Researcher: The target is the LPS export ABC transporter periplasmic protein LptC, from bacteria.

Target sequence: MEFSAWRLGGGCWLLALWLCACQPTQPPRQPRPDEQATSGNLPEARYRVVQPLLAQQDEQGNTLWKLQAKALQGQSDNQQAEGTLTEVQGWLYQKGKPVLKFTARYARAHSERREVEAWGNVRAISNVSRARLQADRILWQARADKIIATGNVIIQWGEFVLRDERLTLDTALQRAWGGE

Starting minibinder: QAEVVFPNEVEEEEDSEEAREYLEIFKEILPKTFPLSPGMKLVIDAKEIELEVNGKSRRIRFKPQ

In silico complex, binder last:
């Protein structure tokens, strides 16, 4: 690797000045702060993914969830990383099978906790019970097999309708119990 | 350990050393947005990624499937 590595070109900034830690006098090769994205000194980054389809798999290759969206908008630095999906269609899985389909204006995945959060006119239907759920927000907790629905909650099992400001349901929308 | 997988190839006219470098940076950033336990995968199928690092932006487009 050459020290003309920064290589030349009239300016300097190389490692002397590379020299952007140190103001270079170096060649046309630029420093690469955007390549220092490892080891905990990640540069500030913002990203936008167009028409993403995201899927998380567990250690056995079973799908836990899929989220399709118009966009994913995210940002990160050394302190935090955040990303929000917009105009979302989601599928929540149990035992490798899709159990619940939902739509929402926004969603976020908390992948390590195996949780999916969705908000903004949430509507869901169970592939198991055929129940329909509406809410302002849901939080799905895969490990607990629970959906916590909040805000203008409506669950419909055929002719039976339950309304509340908060309900906890299983993922398959087969059972519900009261808020809190 | 955790793995981010892109199933689609980058469009040929945008496939360059710089584009591949930005994609590798994105692969380091994305797991921080979606933290994964070891052995888990995040699969991402996308039409386009726009990534801004330290004020410098690059757009990467993928071939459709």
């Amino acid at each position: 690797m050459e020290f003309s590595a920064w290589r030349l070109g009239g300016g300097c900034w190389l490692l002397a000045l590379w020299l952007c830690a140190c103001q270079p006098t170096q060649p046309p090769r630029q420093p690469r702060p955007d390549e220092q994205a490892t080891s905990g000194n990640l540069p500030e980054a913002r990203y936008r993914v167009v028409q993403p389809l995201l899927a998380q798999q567990d250690e056995q290759g079973n799908t836990l969830w899929k989220l399709q969206a118009k966009a994913l908008q995210g940002q990160s630095d050394n302190q935090q990383a955040e990303g929000t999906l917009t105009e979302v269609q989601g599928w929540l899985y149990q035992k490798g099978k899709p159990v619940l389909k939902f739509t929402a204006r926004y969603a976020r995945a908390h992948s390590e906790r195996r949780e999916v959060e969705a908000w903004g006119n949430v509507r869901a239907i169970s592939n198991v019970s055929r129940a329909r759920l509406q809410a302002d927000r849901i939080l799905w907790q895969a490990r607990a097999d629970k959906i916590i629905a909040t805000g203008n909650v409506i669950i419909q099992w055929g002719e039976f309708v339950l309304r509340d400001e908060r309900l906890t349901l299983d993922t398959a929308l087969q059972r519900a119990w009261g808020g809190e | 350990q955790a793995e981010v997988v892109f199933p689609n190839e980058v469009e040929e006219e945008e496939d360059s050393e710089e584009a591949r470098e930005y994609l590798e940076i994105f692969k380091e950033i994305l797991p921080k947005t979606f933290p994964l336990s070891p052995g888990m995968k995040l699969v991402i199928d996308a039409k386009e990624i726009e990534l801004e690092v330290n004020g410098k932006s690059r757009r990467i487009r993928f071939k459709p499937q």

Modeller: All structures and binding outcomes here are computed, and none has been measured.

Researcher: What does the binder mutation F34K do?

Modeller: F34K is predicted to diminish binding, so the starting design remains the baseline. The binder's helical Phe34 rests against target Leu54, Leu72 and Ala109, whereas lysine only grazes target Glu112. A charged side chain probably suits that nonpolar patch poorly. Binder Thr33 also loses its hydrogen bond to target Tyr47.

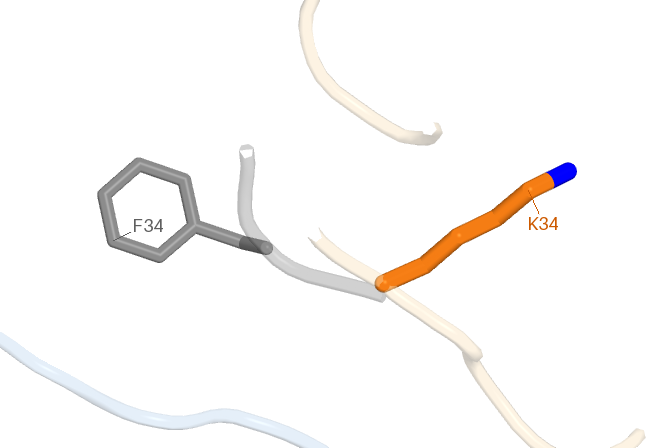
F34K, with the old binder overlaid on the new pose and no target residue close enough to draw; close-ups show old side chains gray, new ones orange and target residues blue. Only one of the repeated predictions is pictured each time, with dashes for its possible hydrogen bonds; the text counts only contacts that most of the models share.

Researcher: And M40E, in the loop after the helix?

Modeller: M40E is predicted to boost binding and becomes the baseline. Methionine lay against target Gln56, Asp58 and Glu59. Glutamate stays there, hydrogen bonding to Gln56 and forming a salt bridge with target Arg114, which may outweigh the like charge of Glu59. The backbone of binder Phe34 and Pro35 also gains hydrogen bonds to target Ser111.

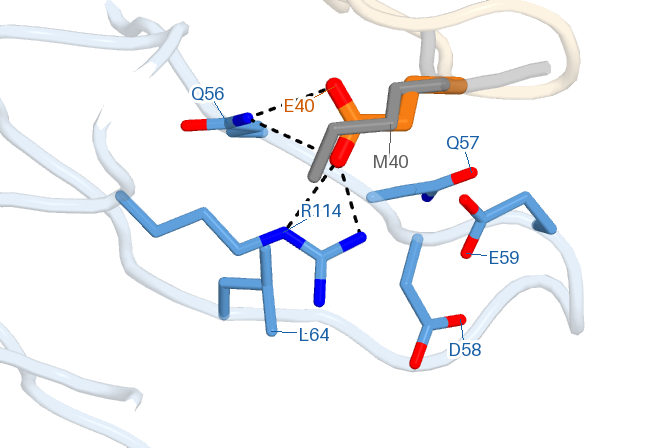
M40E with target Gln56, Asp58, Glu59 and Arg114.

Researcher: What about V43L, in the second strand?

Modeller: V43L is predicted to be neutral and is not kept. Both residues share a backbone hydrogen bond with target Ala55. The longer leucine also reaches target Gln57, to no evident benefit.

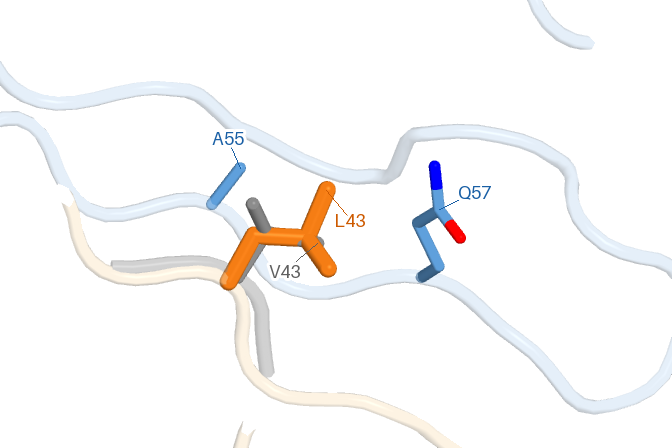
V43L with target Ala55 and Gln57.

Researcher: How do K32M, F34M, I49W and E52N fare together?

Modeller: They are far inferior by the score, and the baseline stands. Binder Met32 adds target Ala81 to the old contact with target Leu42, and binder Trp49 meets target Val49 as isoleucine did. But binder Met34 retains only Leu54 of the target's nonpolar patch, and binder Asn52 gives up a salt bridge with target Arg46. I suspect the missing ring, though this round cannot isolate it.

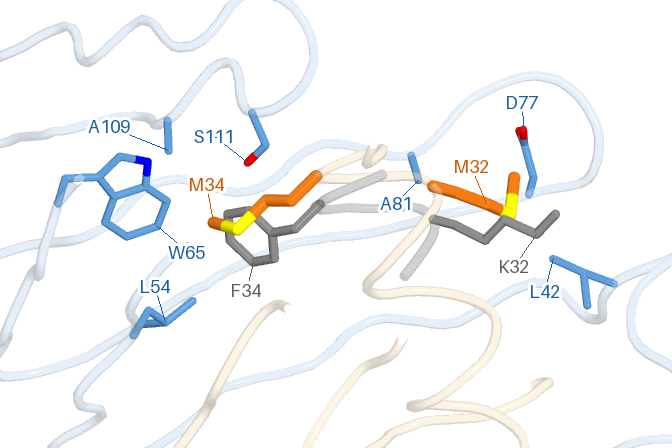
F34M and K32M with target Leu42, Leu54, Ala81 and Ala109.

Researcher: What happens with F34L, K41L, L42V and D45Y?

Modeller: That variant is less likely to bind, by the model, and is dropped. The binder's second strand keeps its backbone bonds and its contact with target Leu54, and binder Tyr45 now leans on target Leu53. Binder Leu34, however, loses the packing against target Leu54, Leu72 and Ala109. Being nonpolar may not suffice there, although the other mutations could contribute.

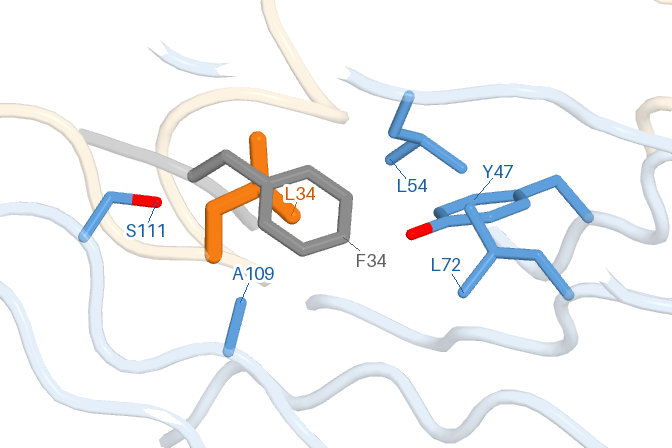
F34L with target Leu54, Leu72, Ala109 and Ser111.

Researcher: And F26K, P35A, E50K and L51T?

Modeller: The set is predicted to be strongly deleterious and is discarded. The model cannot place this binder reliably, so the new contacts are unknown. In the baseline, binder Phe26 covers target Tyr47 and Val49, while binder Pro35 and Glu50 make backbone bonds and Leu51 lies at the fringe. Putting a charge in place of Phe26 is one plausible cause.

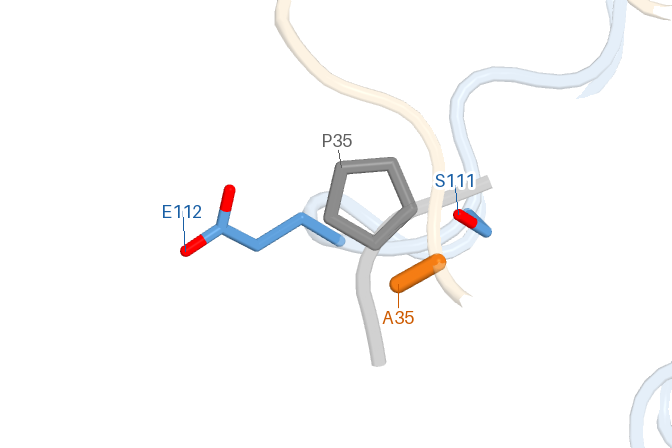
P35A, overlaid on the earlier design's pose, with target Ser111 and Glu112.

Researcher: What does E52R do in the third strand?

Modeller: Predicted binding is essentially unchanged, so Glu52 stays in the binder. Its salt bridge with target Arg46 becomes a meeting of like charges, and binder Asn54 loses its backbone bond to target Glu44. The backbone bond to Arg46 survives, which suggests that the charge pair matters little.

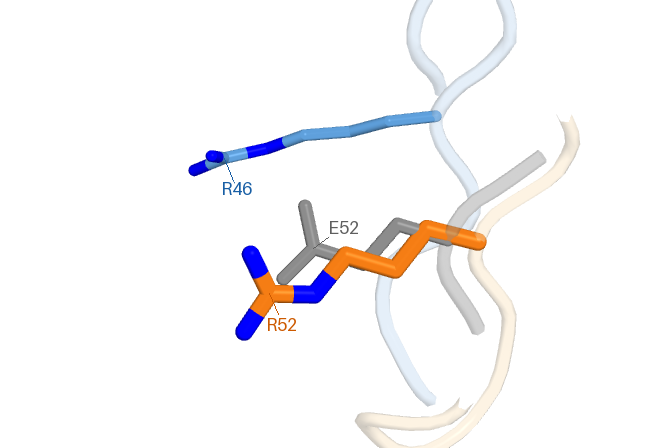
E52R with target Arg46.

Researcher: How about L30K, F34A, I44Y and E50Q?

Modeller: This combination is inferior by the score and is not carried forward. Binder Lys30 trades leucine's packing against target Tyr47 for hydrogen bonds to it and to target Ala81's backbone. Binder Tyr44 and Gln50 preserve the earlier contacts. Binder Ala34 falls short of the nonpolar patch, and binder Thr33 loses target Tyr47 and Glu82. The new polar bonds apparently do not compensate.

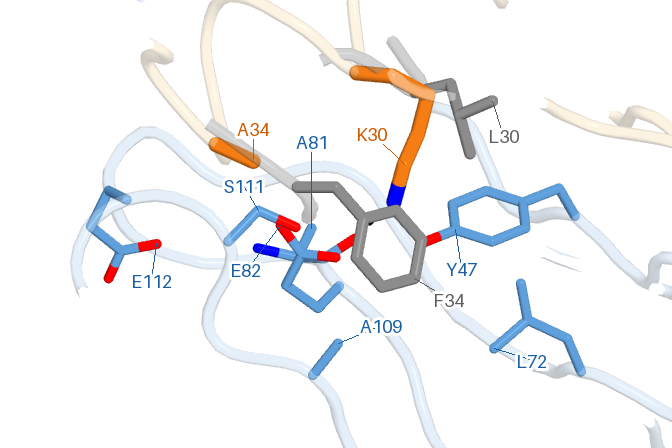
F34A and L30K with target Tyr47, Leu72, Ala81 and Ala109.

Researcher: What comes of E28K, E40R, D45P and A46D?

Modeller: They are predicted to diminish binding sharply, and the baseline holds. No dependable placement emerges, so I can only reason from the old contacts. Binder Glu28 and Ala46 were peripheral, but arginine reverses the charge that paired with target Arg114. Proline, lacking an amide hydrogen, could also disrupt binder position 45's backbone pairing with target Leu53.

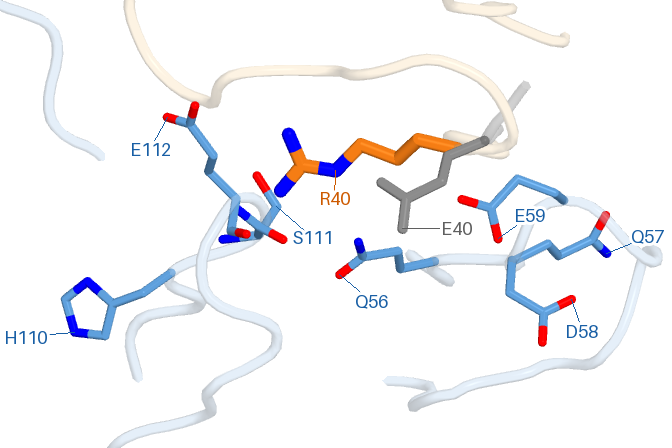
E40R, overlaid on the earlier design's pose, with target Gln56, Asp58, Glu59 and Ser111.

Researcher: And P35G, V43L, D45Q and A46P?

Modeller: This variant is superior by the score, and all of its mutations enter the baseline. Binder Gly35 keeps the backbone bond to target Glu112, while binder Leu36 and Glu40 settle against target Ser111, with Glu40 hydrogen bonding to it. Binder Leu43 and Gln45 keep their strand pairing and add side-chain contacts with target Gln57 and Leu53, respectively. Binder Pro46, like alanine, only skims the target, but may stiffen the turn. V43L alone was predicted to be neutral, and no single mutation can take the credit.

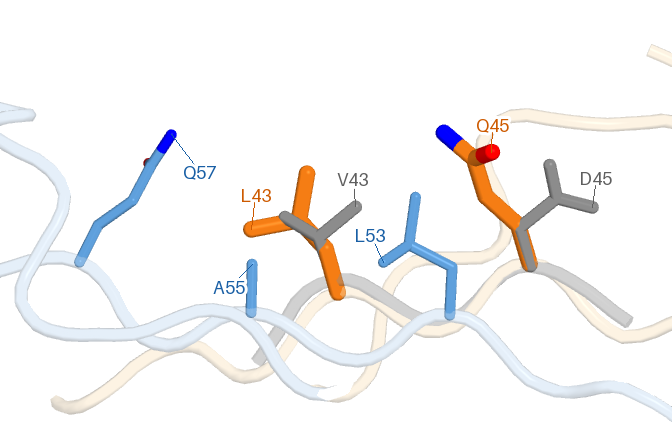
V43L and D45Q with target Leu53, Ala55 and Gln57.

Researcher: What about E28L, L30Y, E40W and L51I?

Modeller: By the model, that design is much less likely to bind, so it is set aside. Binder Leu28 reaches target Pro43, binder Tyr30 extends to target Leu54 and Leu72, and binder Ile51 meets target Tyr47. Binder Trp40 spreads over target Gln56, Asp58, Arg114 and their neighbours, but gives up the hydrogen bond to Ser111. Meanwhile, binder Leu42 and Ile44 lose target Leu54. The added bulk may displace better contacts.

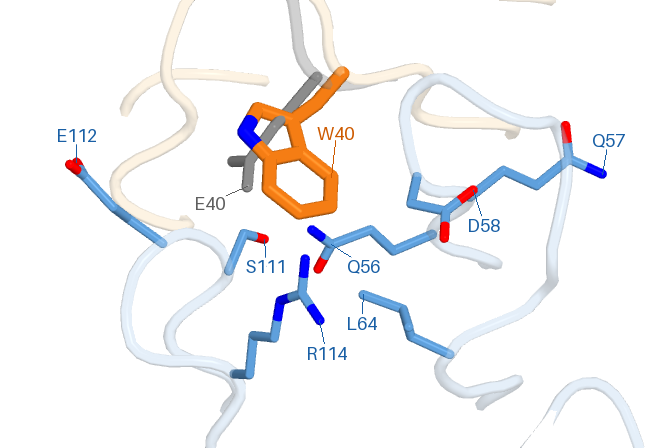
E40W with target Gln56, Asp58, Ser111 and Arg114.

Researcher: Does R20E change anything?

Modeller: R20E makes no appreciable predicted difference and is not adopted. Neither side chain at this helix position touches the target consistently, which probably explains why the charge reversal is tolerated.

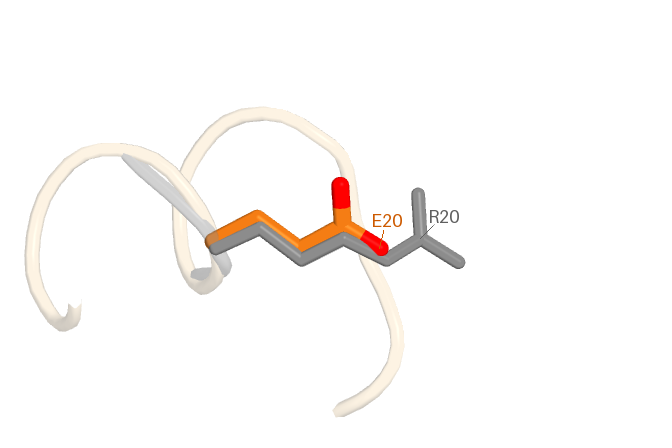
R20E, with no target residue near enough to draw.

Researcher: And E52D?

Modeller: It is about level with the baseline by the score, so glutamate remains. The shorter aspartate keeps the backbone bond to target Arg46. A salt bridge appears between binder Glu50 and target Arg48, without a clear payoff.

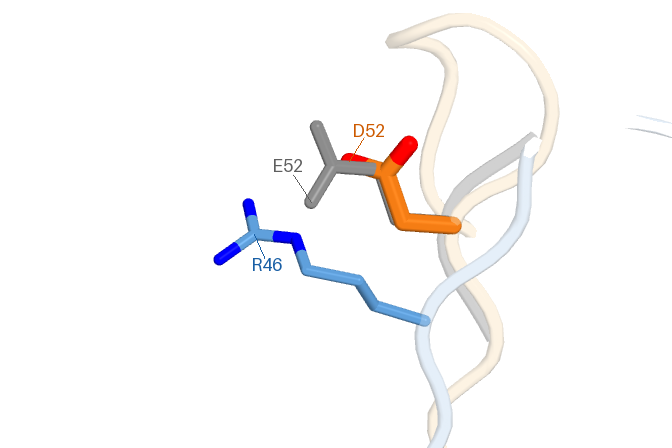
E52D with target Arg46.

Researcher: How does E48A fare?

Modeller: E48A is predicted to be neutral, leaving the baseline as it is. Alanine preserves both the backbone bond and the packing with target Val50, so the rest of glutamate's side chain seems dispensable.

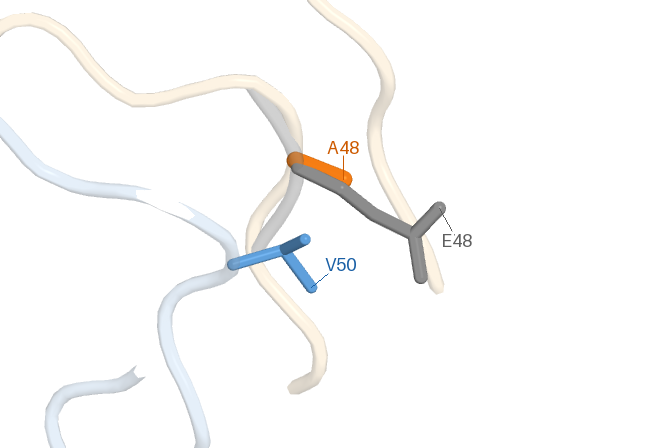
E48A with target Val50.

Researcher: What do K41T, L43V, L51Y and V53Y do?

Modeller: Together they are predicted to be deleterious and are left out. The binder shifts on the target. Its Thr41 gains a backbone bond to target Gln57 and its Tyr51 meets target Tyr47, but its Val43 no longer reaches Gln57 and its Tyr53 abandons target Pro43. Binder Thr33 loses its bond to Tyr47, and the binder's loop loses packing against target Ser111. The shift may cost more than the new contacts return.

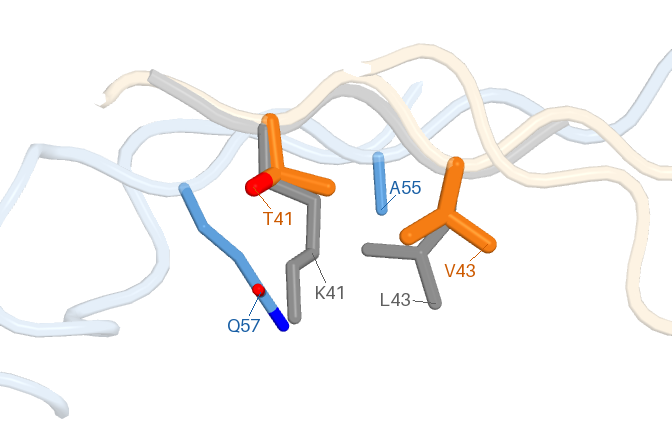
L43V and K41T, with the old binder overlaid on the new pose, beside target Ala55 and Gln57.

Researcher: And P46S, in the turn between the strands?

Modeller: P46S is inferior by the score, so proline stays. Both residues only brush target Val49 through Pro52, so direct contacts don't explain the result. Binder Ile44 loses target Pro52 and binder Glu40 loses packing against target Ser111, perhaps because a more flexible turn positions the binder less well.

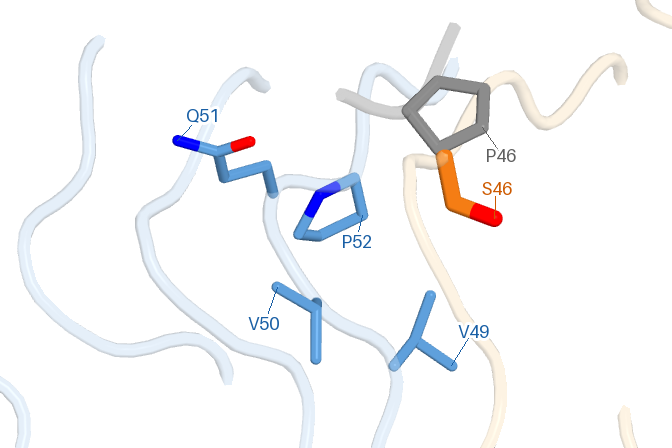
P46S with target Val49, Val50, Gln51 and Pro52.

Researcher: What about L51I on its own?

Modeller: L51I leaves predicted binding about the same and is not retained. Leucine only grazes target Ala45 through Tyr47, while isoleucine nestles against Tyr47. Binder Gln45 loses its packing with target Leu53, and the two effects may cancel.

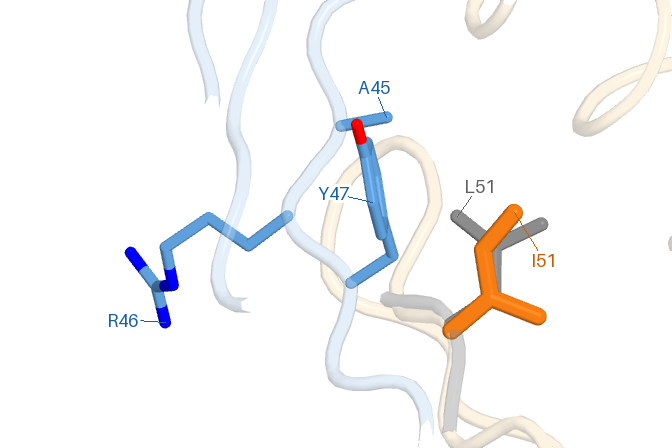
L51I with target Ala45, Arg46 and Tyr47.

Researcher: Which design is best overall?

Modeller: The one carrying P35G, M40E, V43L, D45Q and A46P. It is far superior to the start by the score, and its interface is predicted with confidence.

Final sequence: QAEVVFPNEVEEEEDSEEAREYLEIFKEILPKTFGLSPGEKLLIQPKEIELEVNGKSRRIRFKPQ

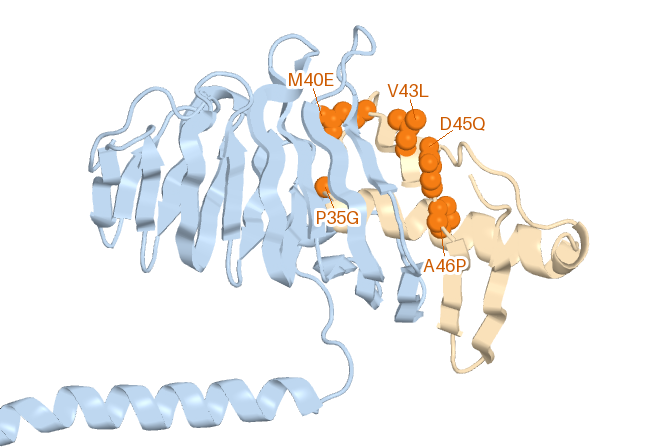
The final complex, with the target pale blue, the binder pale orange and side chains that differ from the start as orange spheres.

Researcher: So what does this target want from a binder?

Modeller: The predictions favor nonpolar helix contacts alongside backbone pairing by the strands. The binder's Phe34 fits target Leu54, Leu72 and Ala109, and every variant replacing it is predicted to bind less well, though only lysine appears alone. Binder Phe26, Ile29 and Leu30 surround target Tyr47, to which binder Thr33 hydrogen bonds.

In the binder's strands, positions 43 and 45 pair with target Ala55 and Leu53, and positions 47, 48, 50, 52 and 54 with the target stretch from Val50 to Glu44. Nonpolar binder Leu42, Ile44 and Ile49 cover target Trp65, Leu54 and Val49. The model prefers proline to serine in the binder's turn at 46, and glutamate to methionine at 40, where it ends up bonded to target Ser111. Charge seems to matter little at binder positions 20, 48 and 52.

The predictions argue against losing the ring at binder position 34. More tentatively, since these come only in combinations, they disfavor lysine at 26, arginine or tryptophan at 40, and proline within the paired strand at 45.